# A helical minibinder against a gammaproteobacterial surface antigen domain

The surface that the binder covers consists of a strand, a short loop and the adjoining helix of a surface antigen domain-containing protein from Gammaproteobacteria. It is rich in arginine and other polar side chains. The binder has 73 residues and meets this surface with two helices.

Target sequence: MKKSFLLLSLFSLVSCSSQYQKPAQIKSQPESMVIHTNHEKGVASIISNEALESFNTKYAKASKNKAFAQSLSGAWNWRSNRTSIEHAKTSALIACQRHNKKSEYIYPCKIIHINDAWVD

Starting binder sequence: DDSEDSRAETAEELAQILEDAQEVFKRLEEAYERRRASGSSSADDDAEIARLISFLVDLFEEYMLILRRLAAQ

A model of the two together, with the target as the first chain:
Amino acid sequence: MKKSFLLLSLFSLVSCSSQYQKPAQIKSQPESMVIHTNHEKGVASIISNEALESFNTKYAKASKNKAFAQSLSGAWNWRSNRTSIEHAKTSALIACQRHNKKSEYIYPCKIIHINDAWVD
Amino acid sequence: DDSEDSRAETAEELAQILEDAQEVFKRLEEAYERRRASGSSSADDDAEIARLISFLVDLFEEYMLILRRLAAQ
């Protein structure tokens, strides 16, 4: 078992991440998601009864920043109490994708709710 | 009563952070393996590695905040 060495390797990997092209193309502004699209949203957009129950009984009560993700495949998840909206969104997407591995290409996980607002 | 709910929420938060970190490590291992096996790197693979490392740093920061909260109990 190389527990100590793995810890050092993790720090090295973080340092190697300094080489990156800023993906500024993902600068979304979700804080003012107004209903402009006349698109169906709200609880009716939630993919399953299990997702709806979790939304109503846990996610709704959870601390900000929080985001809820789902896929047309039926995969879903959410994360809460994150330090930023972007972190909450990324966390929720990764959590949803964990159970969407074979379907993500066809039915990608998408954010449908952030903090107090539905996402078009 | 509130302290029991707070402990349960904190434990769930920790479990979620660890689950997410495990998935990120898995994706990192797969991305590095693709790069090593191909003998060259693509812009897509490099961008994904950078994004995953940045997210892992964010997860570590939140993990430390949770540990700090637990140590204060």

In the starting design, binder helix 1 runs past the target's Asn81, Arg79 and Arg82 and on to Ile94, Gln97 and Arg98. Helix 2 lies against the target's Arg82, Thr83, His87, Thr90, Ser91 and Ile94. All structures and binding effects here are model predictions, and experiments might show otherwise.

Each round mutates the incumbent, the best design so far, and is compared with it. Mutations always refer to the binder.

## Helix 1 along the target's strand and helix

In round 1, predicted binding to the target, given Glu23Asn/Phe25Val, drops sharply. Binder Glu23 rests on target Ile94 in the starting design, while Phe25 has no steady partner on the target. The variant yields no reliable pose, so new contacts cannot be read. A shorter reach at 23 or poorer packing within the binder at 25 could be responsible.

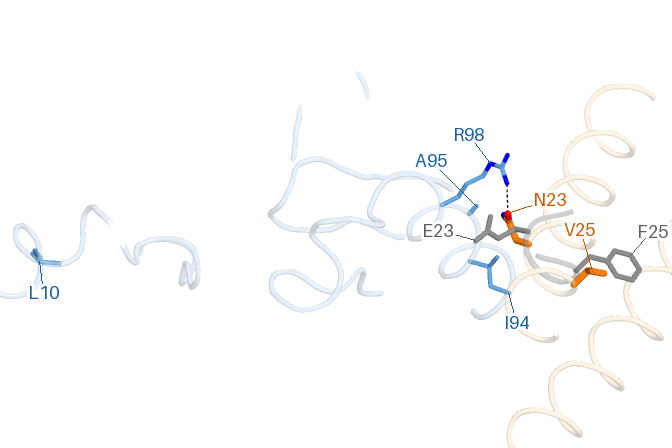
Glu23Asn/Phe25Val near target Ile94, Ala95 and Arg98, with old side chains gray, new ones orange and target residues blue. Here and below, any dashes link polar atoms that lie close in one sampled model; the discussion ignores those that don't recur across predictions.

In round 2, the computed binding call for Gln16Ala/Asp20Glu is a large loss. Binder Gln16 lies against target Arg79, and Asp20 forms salt bridges with Arg79 and Arg82. Alanine removes most of one side chain and glutamate lengthens the other, but the complex is too uncertain to show which matters.

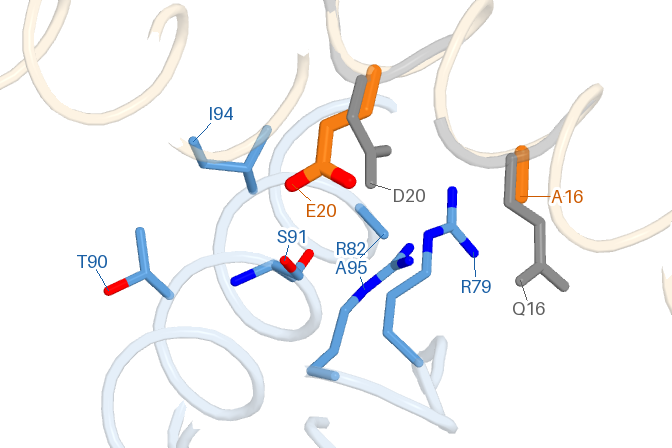
Gln16Ala/Asp20Glu laid onto the earlier pose, with target Arg79, Arg82, Ser91 and Ile94.

Where Gln16Leu/Glu30Asp/Ile53Leu is made, in round 3, modelled affinity is roughly preserved. The pose shifts, but leucine covers target Arg79 as glutamine did, suggesting that this contact does not require an amide. Binder positions 30 and 53 make no lasting target contact before or after. The starting design remains the incumbent.

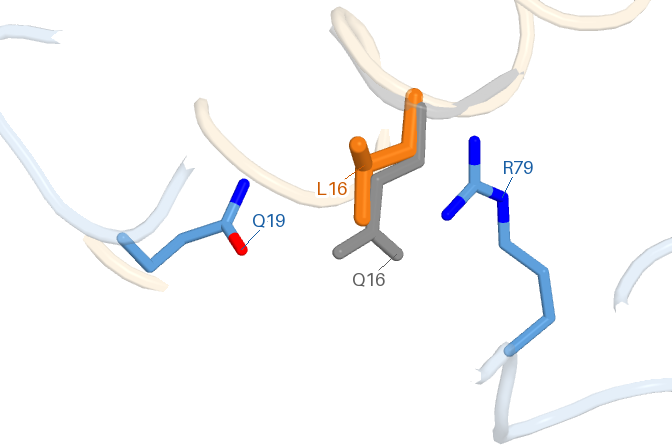
Gln16Leu with target Gln19 and Arg79, the old binder laid onto the new pose.

In round 4, predicted binding with Glu12Asn/Glu13Gln/Glu19Tyr falls. In a shifted pose, binder Tyr19 still leans on target Arg98 but lacks the glutamate's salt bridges to Arg79 and Arg98. Gln13 keeps a hydrogen bond to target Asn81 and adds one to its backbone, while Asn12 gives up a glancing contact with target Lys58. The missing charge at 19 is a plausible cause, though it is not tested alone.

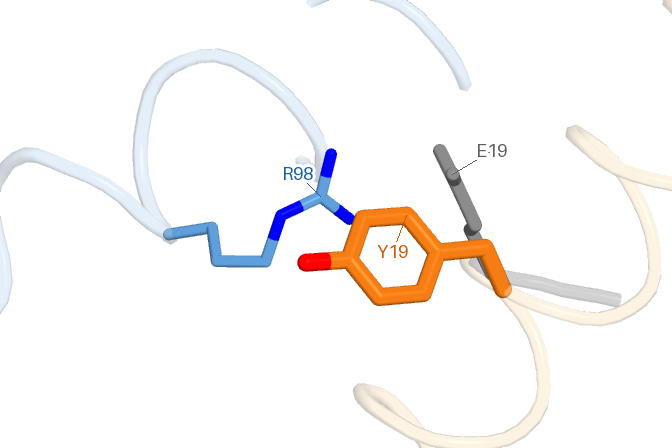
Glu19Tyr beside target Arg98, the old binder laid onto the new pose.

## Helix 2 against target His87 and Thr83

In round 5, the modelled binding call for Gln16Asp/Phe55His/Asp58Gly is a gain. Binder Asp16 stays against target Arg79 and adds a salt bridge to it. As the pose shifts, His55 keeps the phenylalanine's contacts with target His87, Thr90 and Ser91, leaves Ile94, and hydrogen-bonds to His87 and Ser91. A polar ring may suit this polar patch better. Gly58 only grazes His87, on which the aspartate rested. The individual contributions are unresolved, and all three mutations pass into the new incumbent.

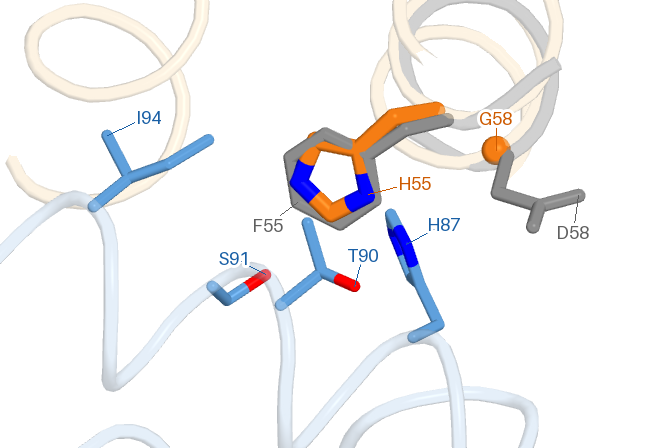
Phe55His/Asp58Gly with target His87, Thr90, Ser91 and Ile94, the old binder laid onto the new pose.

Where Glu13Gln/Glu62Val/Leu65Val is made, in round 6, predicted affinity slips. Binder Val62 still touches target Arg82 and Thr83, but cannot replace the glutamate's salt bridge to Arg82 or its hydrogen bonds to Thr83 and His87. Gln13 remains bonded to Asn81, and Val65 loses a faint contact with Thr83. The shifted pose brings salt bridges from binder Glu12 to target Lys58 and from Glu23 to Arg98, which apparently do not compensate.

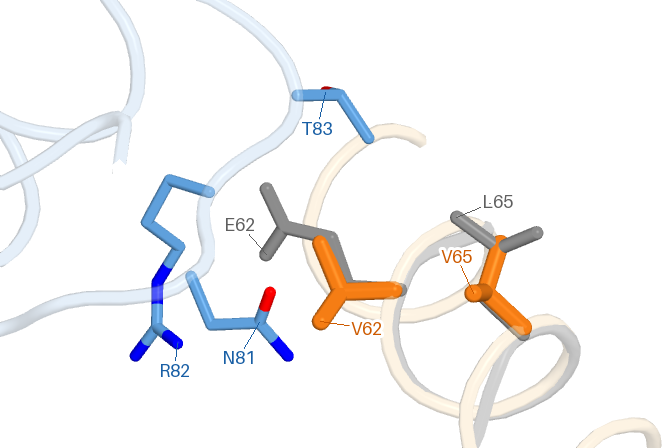
Glu62Val/Leu65Val with target Asn81, Arg82 and Thr83, the old binder laid onto the new pose.

In round 7, computed binding, given Ile17Val/Glu62Asp, rises. Binder Asp62 retains the salt bridge to target Arg82 and the hydrogen bond to His87, though it lets go of Thr83. Val17, like isoleucine, only brushes Arg82. The shorter side chains may let the binder settle differently, since the pose shifts and Asp20 now lies against target Arg79. Both mutations are carried forward.

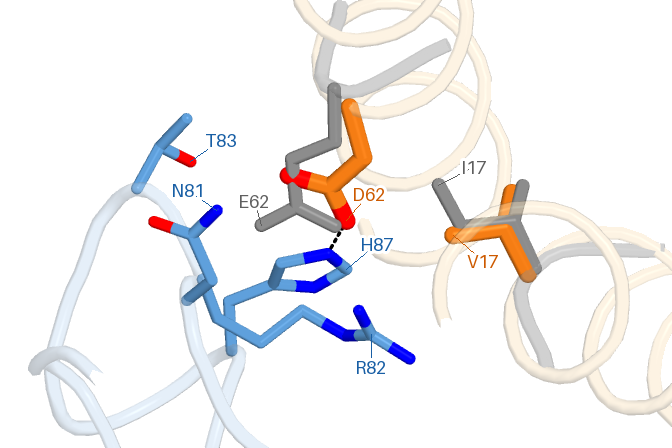
Ile17Val/Glu62Asp with target Asn81, Arg82, Thr83 and His87, the old binder laid onto the new pose.

## Helix 1 across the target's arginines and Ile94

In round 8, the predicted binding call for Glu23Tyr/Arg69Leu is a loss. Binder Tyr23 covers target Ile94 and Arg98 as glutamate did, and position 69 stays marginal to Asn81. The pose moves, however: binder Arg27 leaves Ile94 and His55 loses its hydrogen bond to Ser91, although Glu13 and Asp62 gain contacts. The bulky ring may displace its neighbours, and it removes an acid near Arg98.

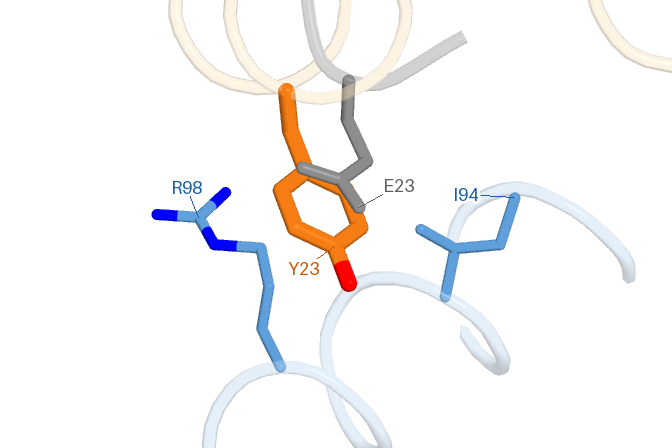
Glu23Tyr beside target Ile94 and Arg98.

Where Asp20Glu is made alone, in round 9, modelled affinity falls steeply. Binder Glu20 keeps the salt bridge to target Arg82 but abandons Arg79 and reaches over to hydrogen-bond with Ser91. In the shifted pose, binder Asp16 and Glu19 also lose their salt bridges to Arg79. One added methylene thus seems to unsettle the whole acidic cluster despite the unchanged charge, and it could account for round 2 as well.

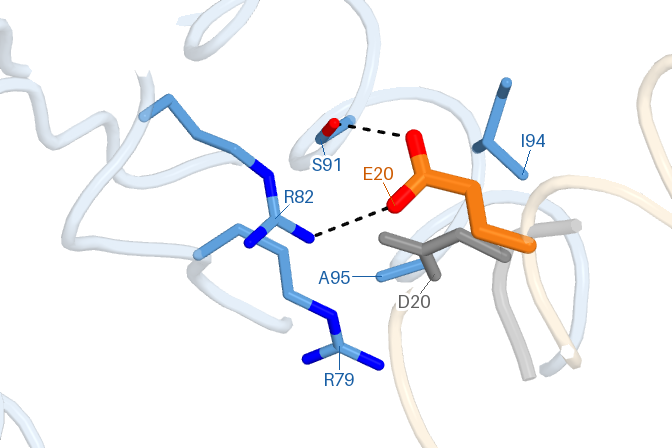
Asp20Glu among target Arg79, Arg82, Ser91 and Ile94.

In round 10, predicted binding with Arg27Ala/Glu61Phe drops markedly. Binder Arg27 lies across target Ile94 and hydrogen-bonds to Gln97, whereas alanine reaches neither. The pose changes, and Glu23 also comes off Ile94. Position 61 merely skims target Thr83 with either side chain, so the lost arginine is the likelier cause.

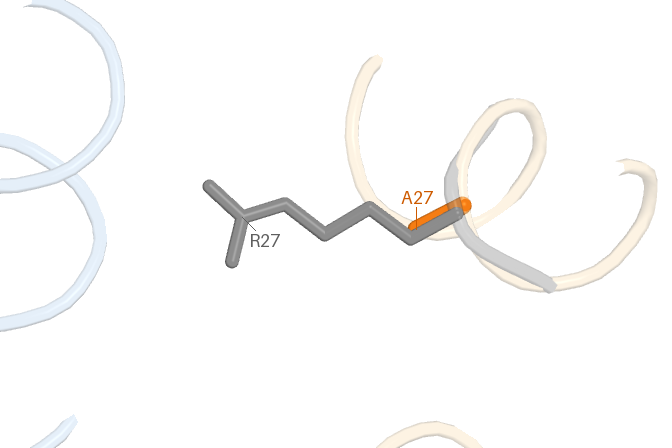
Arg27Ala, the old binder laid onto the new pose, with no target residue near enough to be drawn.

In round 11, the computed binding call for Glu13Lys/Glu19Gln/Leu59Glu is a loss. Binder Lys13 leaves target Asn81 for Trp78, and Gln19 offers Arg98 a hydrogen bond in place of the salt bridges to Arg79 and Arg98. Glu59 trades its contact with His87 for a salt bridge to Arg82 and a hydrogen bond to Ser91, while binder His55 also leaves His87 in the altered pose. As in round 4, neutralising position 19 accompanies weaker predicted binding, but position 13 changes both times too.

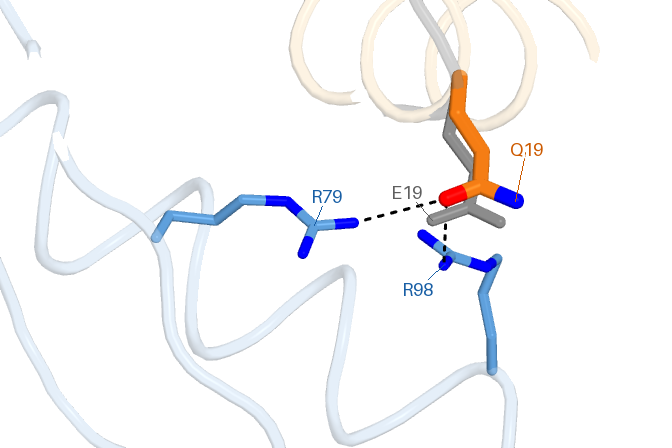
Glu19Gln with target Arg79 and Arg98, the old binder laid onto the new pose.

Where Glu13Lys/Asp20Ser/Leu65Tyr is made, in round 12, expected affinity declines sharply, and no dependable pose emerges. Serine cannot supply the charge that binder Asp20 presents to target Arg79 and Arg82. Lysine replaces the acid bonded to Asn81, and tyrosine adds bulk near Thr83. Reducing the negative charge opposite a basic surface is probably costly, although the mutations cannot be separated.

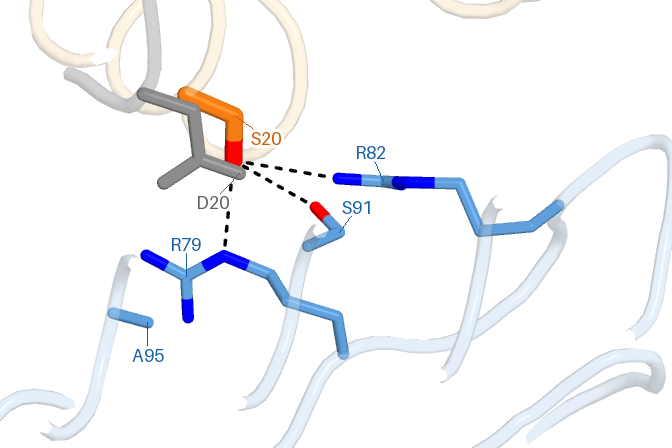
Asp20Ser with target Arg79, Arg82 and Ser91.

In round 13, predicted binding, given Asp16Gly alone, drops steeply. Binder Asp16 both rests on target Arg79 and pairs with its charge, whereas glycine is only faintly in touch with Arg79 and Arg82. Since uncharged leucine was tolerated on the starting design, the cost probably reflects lost side-chain contact as well as lost charge. Glycine may also loosen the helix.

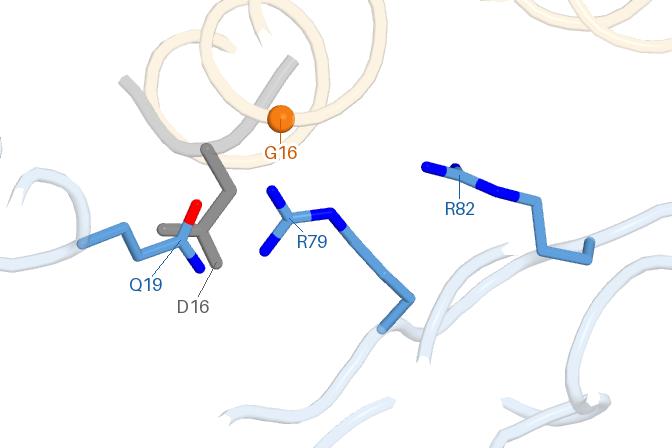
Asp16Gly with target Gln19, Arg79 and Arg82.

## Helix 2 between target Asn81 and Ser91

In round 14, the modelled binding call for Arg69Gln is a gain. Binder Arg69 hardly reaches target Asn81, whereas glutamine hydrogen-bonds to it. Binder Glu13 gains a hydrogen bond to target Ser80, and Val17 and Asp62 settle against Arg82, though His55, Leu59 and Asp62 give up interactions with His87. The amide pairing probably helps, as may the removal of a positive charge near a basic surface. This variant becomes the incumbent.

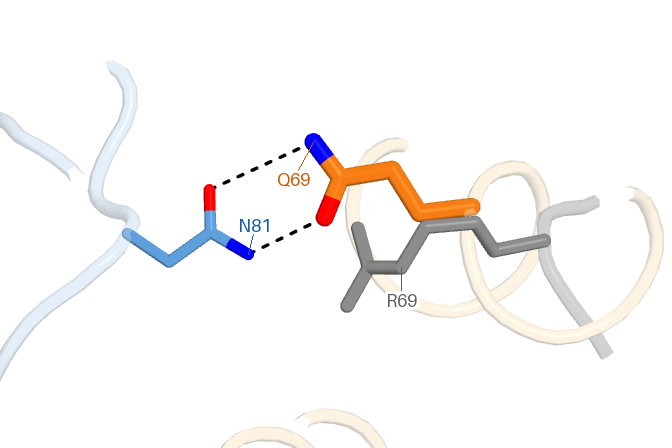
Arg69Gln beside target Asn81.

Where Asp16Tyr/His55Glu/Gly58His is made, in round 15, predicted affinity slips. Binder Tyr16 lies on target Arg79 without a salt bridge. Glu55 hydrogen-bonds to His87 and Ser91 but keeps only Thr90 of the surface the histidine ring covered. The pose shifts so that binder His58, Leu59 and Asp62 meet His87, while Val17 leaves Arg82 and Leu65 leaves Thr83. More contact with His87 does not appear to offset the losses.

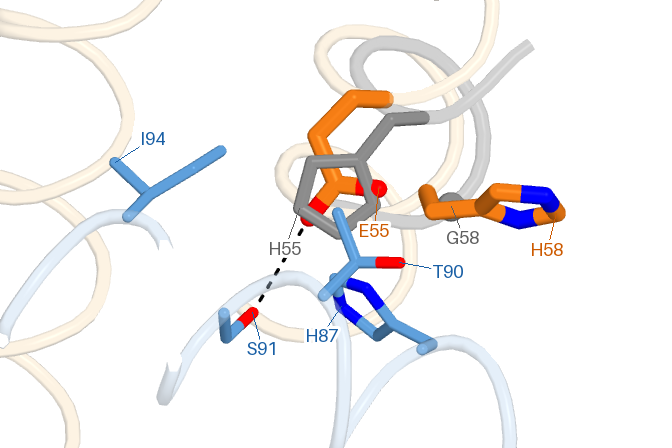
His55Glu/Gly58His with target His87, Thr90, Ser91 and Ile94.

In round 16, computed binding with Glu61Ser/Asp62Ile drops heavily, and the binder cannot be placed with confidence. In the incumbent, binder Glu61 is peripheral to target Thr83 and His87. Asp62, by contrast, forms a salt bridge with Arg82 and hydrogen-bonds to the side chain and backbone of Thr83, which an isoleucine side chain cannot do.

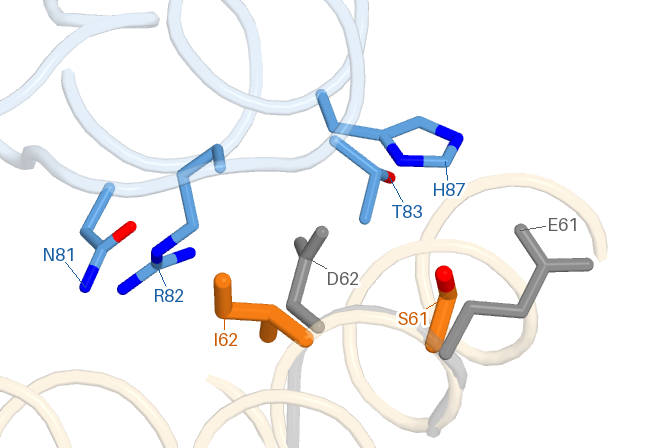
Glu61Ser/Asp62Ile laid onto the earlier pose, with target Asn81, Arg82, Thr83 and His87.

In round 17, the predicted binding call for Asp62Ile alone is a large loss. Again no credible pose results, so this mutation is enough to account for round 16. Together with the valine in round 6, it suggests that target Arg82 and Thr83 need a carboxylate here and are poorly served by a branched hydrocarbon.

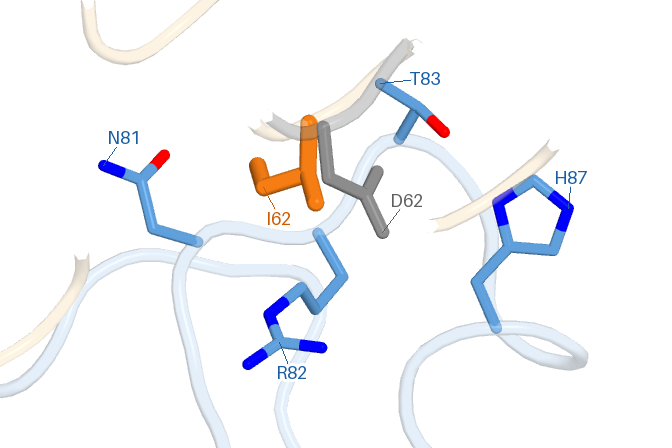
Asp62Ile laid onto the earlier pose, with target Asn81, Arg82, Thr83 and His87.

## The flanks of the binder helices

Where Leu28Ile/Phe60Pro is made, in round 18, modelled affinity climbs. Neither binder position has a steady target contact before or after. Nearby, Arg27 comes to rest on target Gln97 and Asp62 regains its hydrogen bond to His87, while Val17 eases off Arg82. These changes do not clearly explain the result, particularly as proline usually disrupts a helix. Both mutations enter the incumbent.

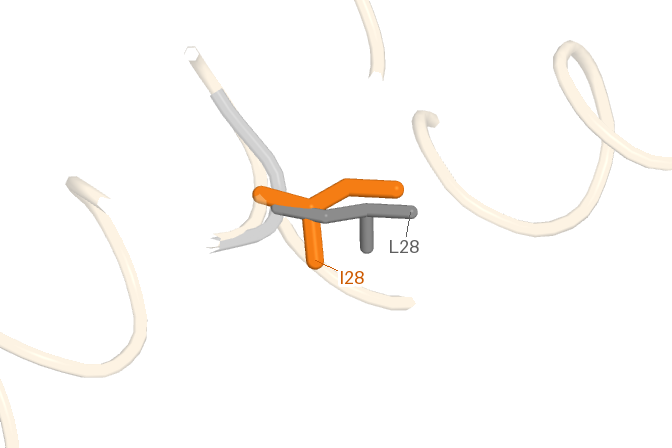
Leu28Ile, with no target residue near enough to be drawn.

In round 19, predicted binding, given Tyr32Lys/Leu65Ser, stays about level. Binder position 32 remains clear of the target, and Ser65 only grazes Thr83, on which leucine rested. Asp62 also loses its salt bridge to target Arg82 without an evident penalty, so that pairing may be only part of its value. The incumbent is retained.

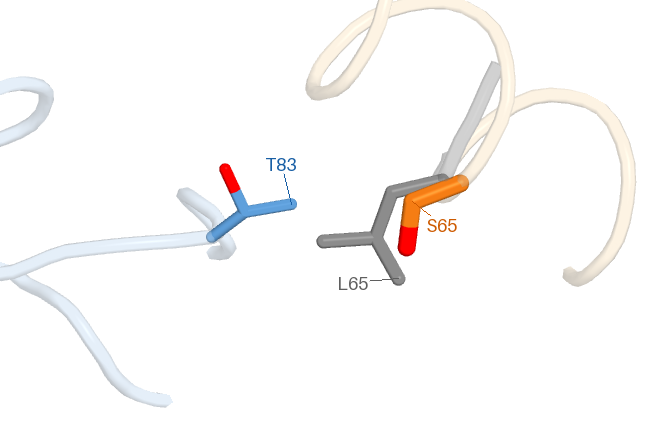
Leu65Ser beside target Thr83, the old binder laid onto the new pose.

## What the target wants from a binder

The best design overall comes from round 18 and carries Gln16Asp/Ile17Val/Leu28Ile/Phe55His/Asp58Gly/Phe60Pro/Glu62Asp/Arg69Gln. It is predicted to bind far better than the starting design, and its interface is modelled with confidence.

Final binder sequence: DDSEDSRAETAEELADVLEDAQEVFKRIEEAYERRRASGSSSADDDAEIARLISHLVGLPEDYMLILRQLAAQ

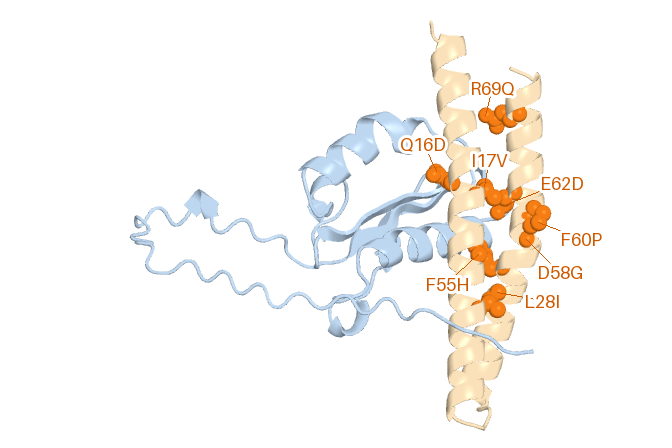
The final complex, with the target pale blue, the binder pale orange and side chains that differ from the start as orange spheres.

On helix 1, the predictions favor an acidic face against the target's arginines: binder Asp16 on Arg79, Asp20 between Arg79 and Arg82, and Glu19 between Arg79 and Arg98. Length matters at 20, where even glutamate fares badly. Glu13 bonds to target Ser80 and Asn81, and the long side chains of Glu23 and Arg27 cover Ile94 while reaching Arg98 and Gln97, respectively. The evidence for 13, 19, 23 and 27 comes only from combined mutations.

On helix 2, they favor polar partners: a carboxylate at binder position 62 for target Arg82, Thr83 and His87, and a neutral amide at 69 for Asn81. Aspartate at 62 and histidine at 55, the latter against target His87, Thr90 and Ser91, belong to the best design, though each arrived with other changes. Binder Leu65 on Thr83 appears replaceable.

The predictions argue most clearly against glycine at binder position 16, lengthening Asp20 and a branched hydrophobic residue at 62. More tentatively, they disfavor removing the acids from helix 1 or truncating Arg27.